Client: The site includes the very last glycine of ThiS, a bacterial sulfur carrier protein. The target sequence is: MKVIINGEPREVSARTVFALLEELGLPPGRIVVEQNAAIVRRDAYQDAPVREGDILELVRIVGGG

My starting antibody Fv is: VH: QVQLVQSGAEVKKPGSSVKVSCKASGGNFLRFIISWVRQAPGQGLEWMGWIFVVLDEANYAQKFQGRVIITADESSNTAYMELNSLKSEDTAVYYCAKIQTGRNKGLGYLTIYAMDIWGQGTMVTVSS VL: DIVLTQTPLSLPVSLGDQASISCRSSQSLVSRYSGAPLHWYLQKPGQSPKLLIYKASNRYSGVPDRFSGSGSGTDFTLKISRVEAEDLGVYFCSQNLDEDVVTFGAGTKLELK

The two are predicted to dock like this:
Amino acid sequence: MKVIINGEPREVSARTVFALLEELGLPPGRIVVEQNAAIVRRDAYQDAPVREGDILELVRIVGGG
Amino acid sequence: QVQLVQSGAEVKKPGSSVKVSCKASGGNFLRFIISWVRQAPGQGLEWMGWIFVVLDEANYAQKFQGRVIITADESSNTAYMELNSLKSEDTAVYYCAKIQTGRNKGLGYLTIYAMDIWGQGTMVTVSS
Amino acid sequence: DIVLTQTPLSLPVSLGDQASISCRSSQSLVSRYSGAPLHWYLQKPGQSPKLLIYKASNRYSGVPDRFSGSGSGTDFTLKISRVEAEDLGVYFCSQNLDEDVVTFGAGTKLELK
């Protein structure tokens, strides 16, 4: 299935936000997910579906260095 | 516009616990990072930790690891700091503060900066 | 942990004086993203700290232009071009190079002679 991740087209197999983070090797506790301009709550990652054409922003929290 | 209002002063005995609340108004609480900082009488500022509300993920200063619990309740727009096993040296004013963030679009980063909005402080006195 | 050393610890001034406060970091505070992760706060007597300068040189909203921040690497300076009575209090520098650790300088008390 085709999605947009941080502005780049990607082919992914994942069907949930949690599965997507696993497929990309990203830690769920450190990644904020916006799906189609809406924040996905951490407690919704396992149930939130990923669909063809989704626009996803996967954002890591970093310090100022 | 954004305001943080803390719970009132507390007097505690050694060995007990305290839970200070920090209620936010204005802005989008889900996107807030709430930091906790304390100041002993006549002393400087000491960072305790923070929570990113949307991730429900707290990070603690090493000195407080195992004694402090930082939480947030989105339904009440309130963050909490609980300090356990109180000692007299825990007598201090406890502040909550919102952290500034900046989005680095295209890099997938949310950078944190300074504490721009502070609560009024909560005096916690630990005495026998 | 990164240690921030402020000098002087006490700075007696007359109103209208220029004031200068130093913050020295035990490690270089270089940012890949934007401005050095070094910030300045003022705590007036009986009040919470208030943000003055963030990322070394950016004045926070509502902060008068008599306040300026400068520096890079390990050495940072806060300057007040003409001290006013409302500027009296304790100035703290702070760093957040790493997302998991925040430290503060010990403070500089700006007080009347």

Consultant: All structures and binding effects here are model predictions, with nothing measured. H: and L: mark the antibody's heavy and light chains, each numbered sequentially; unprefixed residues are the target's. Each step is compared with the reference, the best design so far.

Client: Take H:Gly108Ser/L:Ser31Pro. The glycine hydrogen-bonds to the Arg60 backbone, the serine to that of Gly64.

Consultant: Predicted binding is about the same. H:Ser108 keeps its backbone bond. Proline loses the serine's, but L:Arg32 now engages Val62 through Gly64, perhaps compensating.

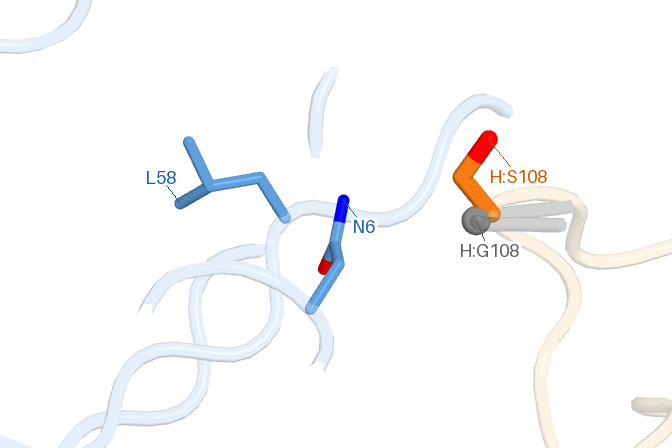
H:Gly108Ser is shown with the old residue gray, the new orange, and the target's Asn6 and Leu58 blue. These views use one predicted model apiece and draw its polar contacts as dashes; the text follows the consensus of the predictions, so the two can differ.

Client: What about H:Thr111Arg? The threonine rests against Val62.

Consultant: It is predicted to bind about as tightly. Arginine keeps that contact and bonds to the Gly63 backbone, possibly offset by lost bonds to Arg42 elsewhere.

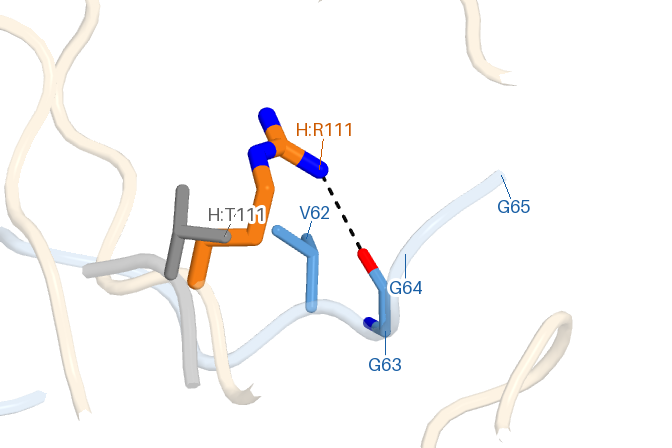
H:Thr111Arg appears beside Val62 through Gly65.

Client: And H:Ile112Gly, where the backbone pairs with Val62?

Consultant: That is predicted to bind far more weakly, and the antibody cannot be placed reliably. Glycine can make the same bond, so the side chain probably helps shape the loop.

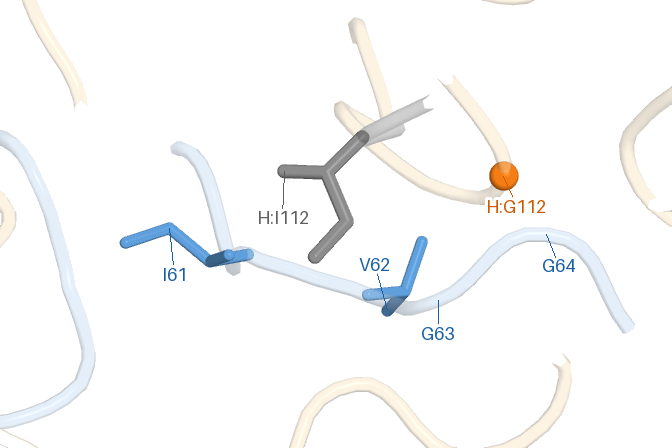
H:Ile112Gly is overlaid on the reference pose near Ile61 through Gly64.

Client: L:Arg32 only grazes Gly65. What does L:Arg32Asn do?

Consultant: Predicted binding hardly moves. Asparagine stays marginal near Gly64 and Gly65, so presumably little is at stake, although H:Leu55 loses its bond to Arg42.

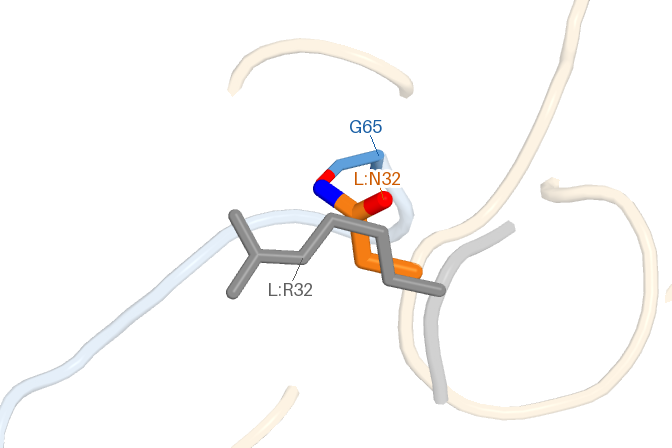
L:Arg32Asn is drawn with Gly65.

Client: How about H:Phe52Trp? The ring lies against Val32 and Ile61.

Consultant: The variant is predicted to bind similarly. Tryptophan keeps those partners and reaches Arg60, and packing grows around Ile61. There seems to be room, but the added contacts bring no clear gain.

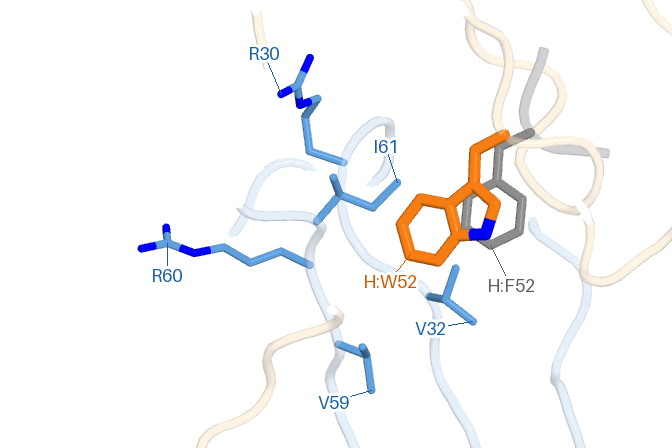
H:Phe52Trp sits among Val32, Arg60 and Ile61.

Client: Then H:Phe52Tyr/L:Pro37Met, changing that ring and a proline touching Gly64?

Consultant: Together they are predicted to bind more weakly. Tyrosine keeps Ile61 but loses Val32, methionine only skims the glycine tail, and L:Asn96 loses its bond to Gly64. Either edit could be responsible.

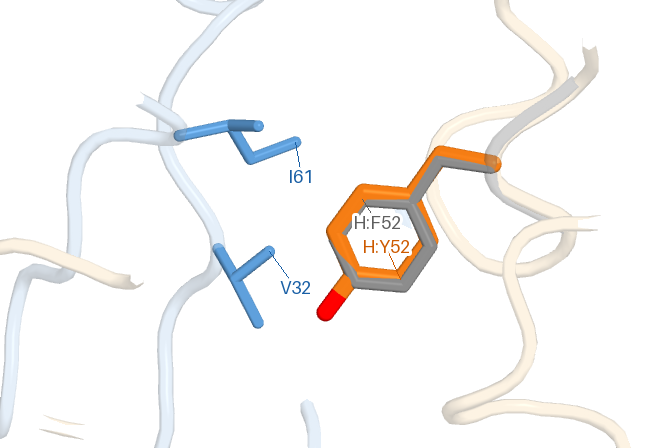
H:Phe52Tyr is shown with Val32 and Ile61.

Client: Consider H:Ile112His/L:Pro37Asn, at the residues meeting Val62 and Gly64.

Consultant: This pair is predicted to bind far more weakly, with no trustworthy pose to inspect. As with glycine, the loop may miss its isoleucine, though the proline edit could contribute.

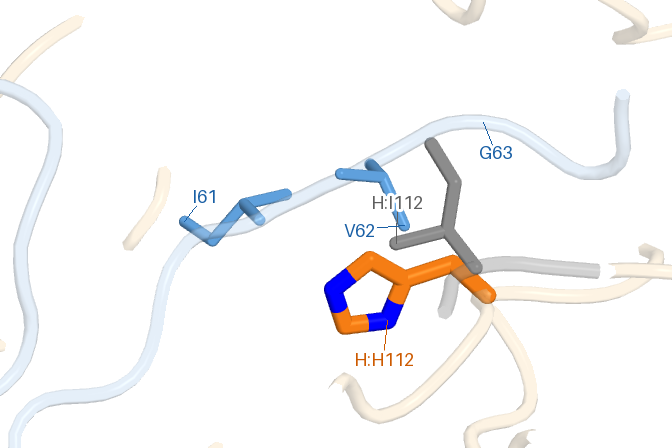
H:Ile112His is overlaid on the reference pose near Ile61 through Gly63.

Client: What of H:Leu55Asn? Leucine touches Arg30 and Val32, and its backbone bonds to Arg42.

Consultant: Expected binding stays level. Asparagine bonds to the Ile31 backbone and leans on Arg42, apparently an even trade of nonpolar for polar contact.

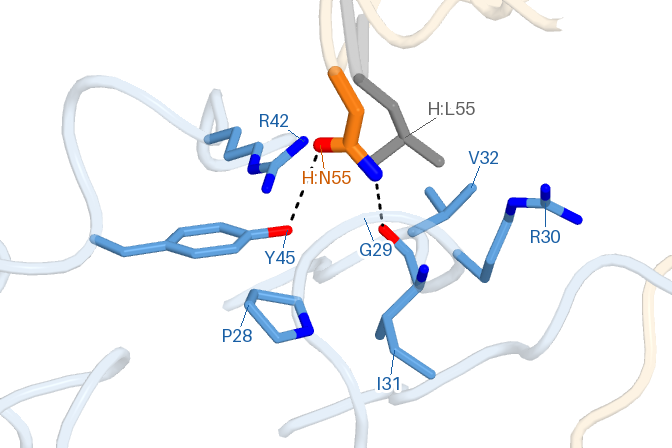
H:Leu55Asn appears with Arg30, Ile31, Val32 and Arg42.

Client: And H:Tyr109Asp/L:Leu97Val? Tyrosine covers Arg60 and Val62; leucine touches Gly65 and pairs with its backbone.

Consultant: Little change in binding is predicted. Aspartate retains only Val62, and the H:Arg103 salt bridge to Glu34 is among the losses elsewhere. Valine's added backbone bond to Gly64 may compensate.

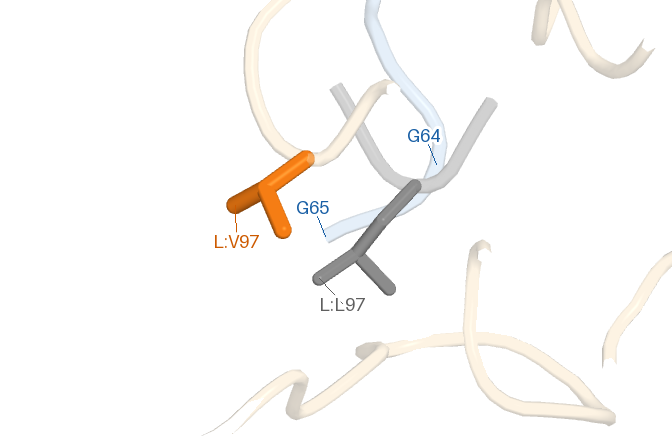
L:Leu97Val lies beside Gly64 and Gly65.

Client: Does L:Val30Lys matter? Valine scarcely reaches Gly65.

Consultant: It is predicted to bind much as before, probably because lysine is equally peripheral. The starting design is still the reference.

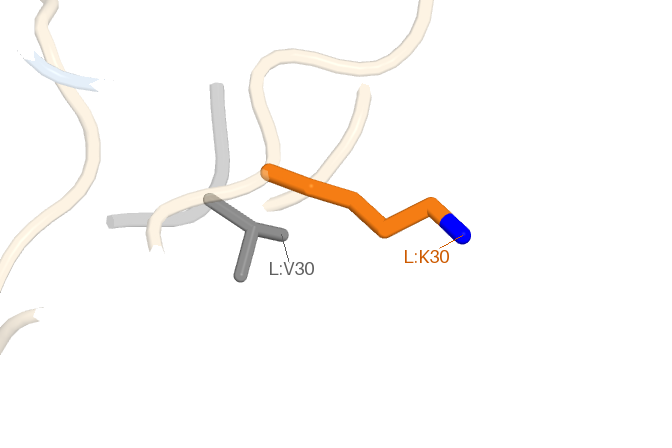
L:Val30Lys is shown with no target residue near enough to draw.

Client: Take L:Glu99Tyr. Glutamate forms a salt bridge with Arg30, touches Val62 and bonds to the Gly63 backbone.

Consultant: This is predicted to bind more tightly and becomes the reference. Tyrosine lies against Arg30 and Val62, while L:Tyr33 gains contact with Gly64. The packing may outweigh the lost polar bonds, which must compete with water.

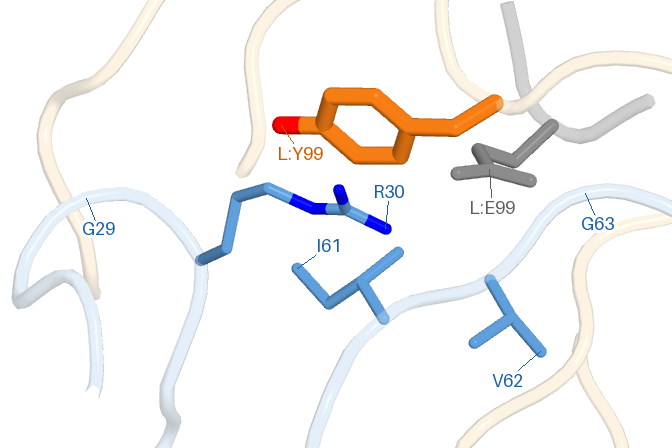
L:Glu99Tyr is drawn with Arg30, Val62 and Gly63.

Client: What about H:Val54Ile/H:Glu57Leu? In this reference, valine touches Val32 and pairs with the Arg42 backbone; glutamate rests on Gly29.

Consultant: The pair is predicted to bind more tightly, so both carry forward. Isoleucine spans Val32 and Ile39 without the backbone bond, while leucine just brushes Gly29 and Ile61. H:Trp50 and H:Ile112 settle against Ile61, though H:Arg103 loses a salt bridge to the target's Glu57. Better hydrophobic burial is plausible, but neither edit is isolated.

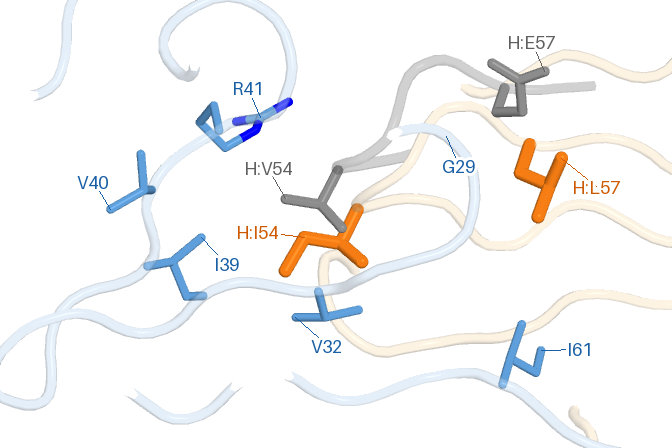
H:Val54Ile/H:Glu57Leu appears with Gly29, Val32, Ile39 and Ile61.

Client: And L:Asn96Phe, whose backbone pairs with Gly64?

Consultant: It is predicted to bind more weakly. The bond survives, and although L:Tyr33 leaves Gly64, other contacts appear, so the contacts offer no clear explanation.

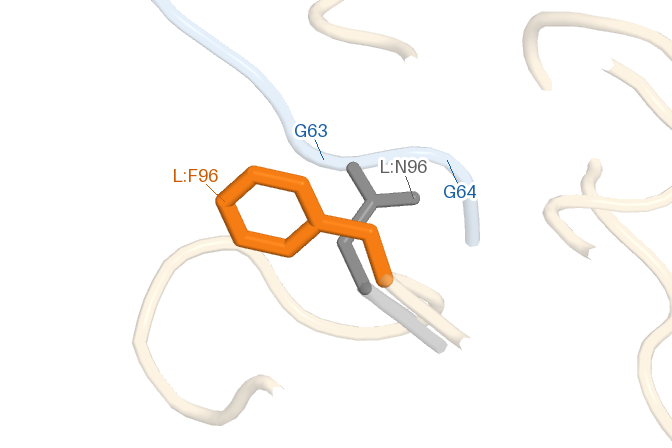
L:Asn96Phe sits near Gly63 and Gly64.

Client: How does H:Leu57Tyr/L:Leu97Ile fare? H:Leu57 brushes Gly29 and Ile61; L:Leu97 touches Gly65 and now pairs with the Gly64 and Gly65 backbones.

Consultant: Weaker binding is predicted. Tyrosine reaches Arg30, but isoleucine loses the Gly64 bond. That loss may matter, though branching alone is a doubtful cause, since valine makes this bond.

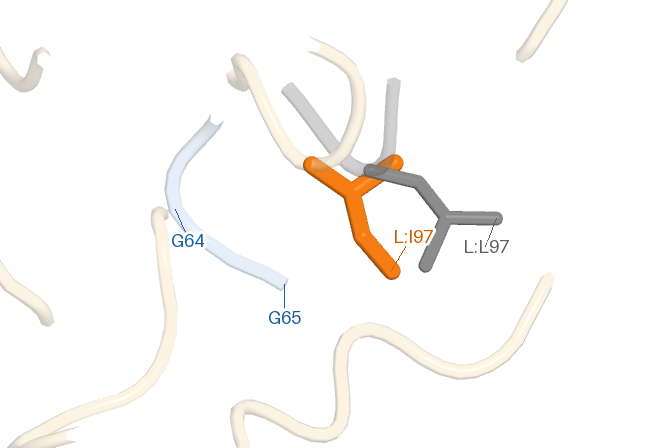
L:Leu97Ile is shown with Gly64 and Gly65.

Client: Consider H:Arg31Trp/L:Tyr99Glu. Arginine forms a salt bridge with Glu34 and touches Ile39; tyrosine covers Arg30 and Val62.

Consultant: This design is predicted to bind far more tightly and becomes the reference. Tryptophan covers Val32 and Ile39. The restored glutamate touches Ile61 and Val62 and bonds to the Gly63 backbone, without its original salt bridge. H:Leu55 and H:Leu57 gain packing, and H:Arg103 regains the target's Glu57. Burying the nonpolar patch under tryptophan is an attractive explanation, but the edits' effects cannot be separated.

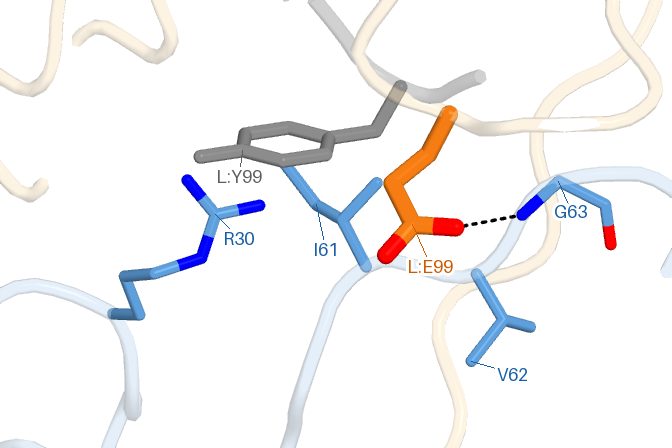
L:Tyr99Glu is drawn with Arg30 and Ile61 through Gly63.

Client: What does H:Trp50Arg do? That tryptophan rests on Ile61.

Consultant: The variant is predicted to bind more weakly. Arginine puts positive charge near Arg30, and packing on Ile61 thins, so repulsion and poorer burial probably both contribute.

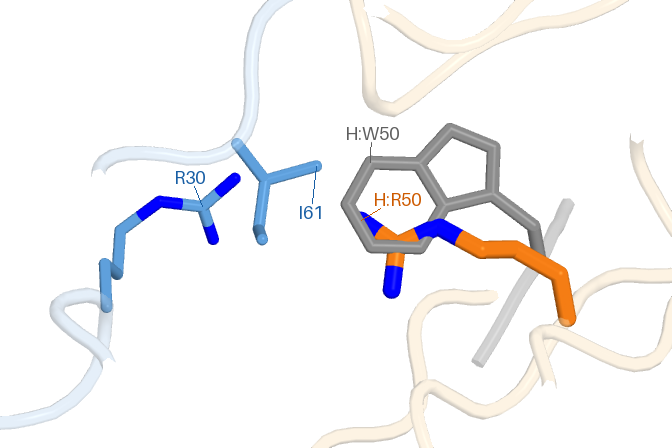
H:Trp50Arg appears near Arg30 and Ile61.

Client: And H:Leu110Gln? Leucine touches Ile61 and pairs with the backbones of Arg60 and Val62.

Consultant: Predicted binding weakens. Glutamine keeps those contacts, but others go, including H:Trp50 against Ile61. A polar amide likely suits this nonpolar cluster less well.

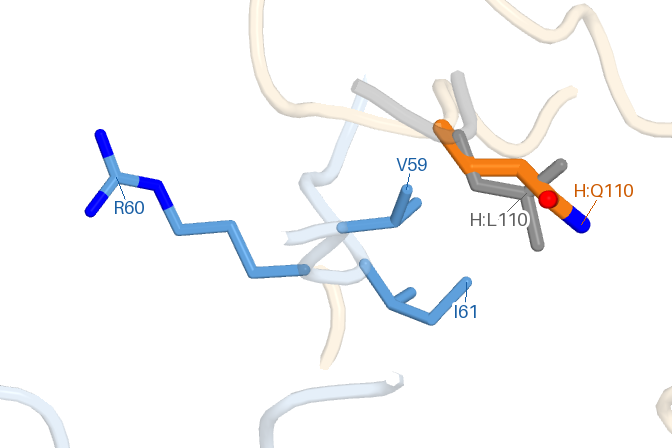
H:Leu110Gln lies beside Val59, Arg60 and Ile61.

Client: Which design is best overall?

Consultant: The one carrying H:Arg31Trp/H:Val54Ile/H:Glu57Leu, with the original light chain. It is predicted to bind far more tightly than the start, with a confidently modelled interface. Its sequence is: VH: QVQLVQSGAEVKKPGSSVKVSCKASGGNFLWFIISWVRQAPGQGLEWMGWIFVILDLANYAQKFQGRVIITADESSNTAYMELNSLKSEDTAVYYCAKIQTGRNKGLGYLTIYAMDIWGQGTMVTVSS VL: DIVLTQTPLSLPVSLGDQASISCRSSQSLVSRYSGAPLHWYLQKPGQSPKLLIYKASNRYSGVPDRFSGSGSGTDFTLKISRVEAEDLGVYFCSQNLDEDVVTFGAGTKLELK

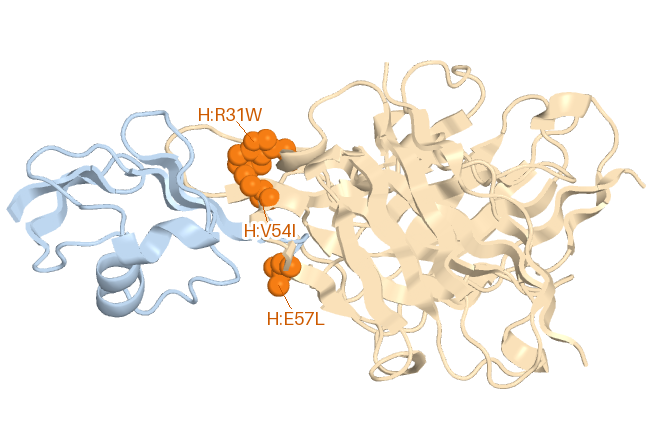
The whole complex shows the target pale blue, the antibody pale orange, and side chains differing from the start as orange spheres.

Client: So what does this target want from a binder?

Consultant: The predictions favor backbone pairing along the end of ThiS: H:Gly108, H:Leu110 and H:Ile112 hold Arg60 and Val62, while L:Arg32, L:Asn96 and L:Leu97 hold the terminal glycines. They also favor aromatic and aliphatic cover, with H:Trp31 and H:Ile54 over Val32 and Ile39, and H:Trp50, H:Phe52, H:Leu110 and H:Ile112 around Ile61. Support for H:Trp31, H:Ile54 and H:Leu57 comes only from paired edits, and the choice of glutamate or tyrosine at L:99 may depend on its surroundings.

They disfavor stripping the side chain from H:Ile112, putting a polar amide at H:110, a bulky ring at L:96, or a positive charge at H:50 beside Arg30.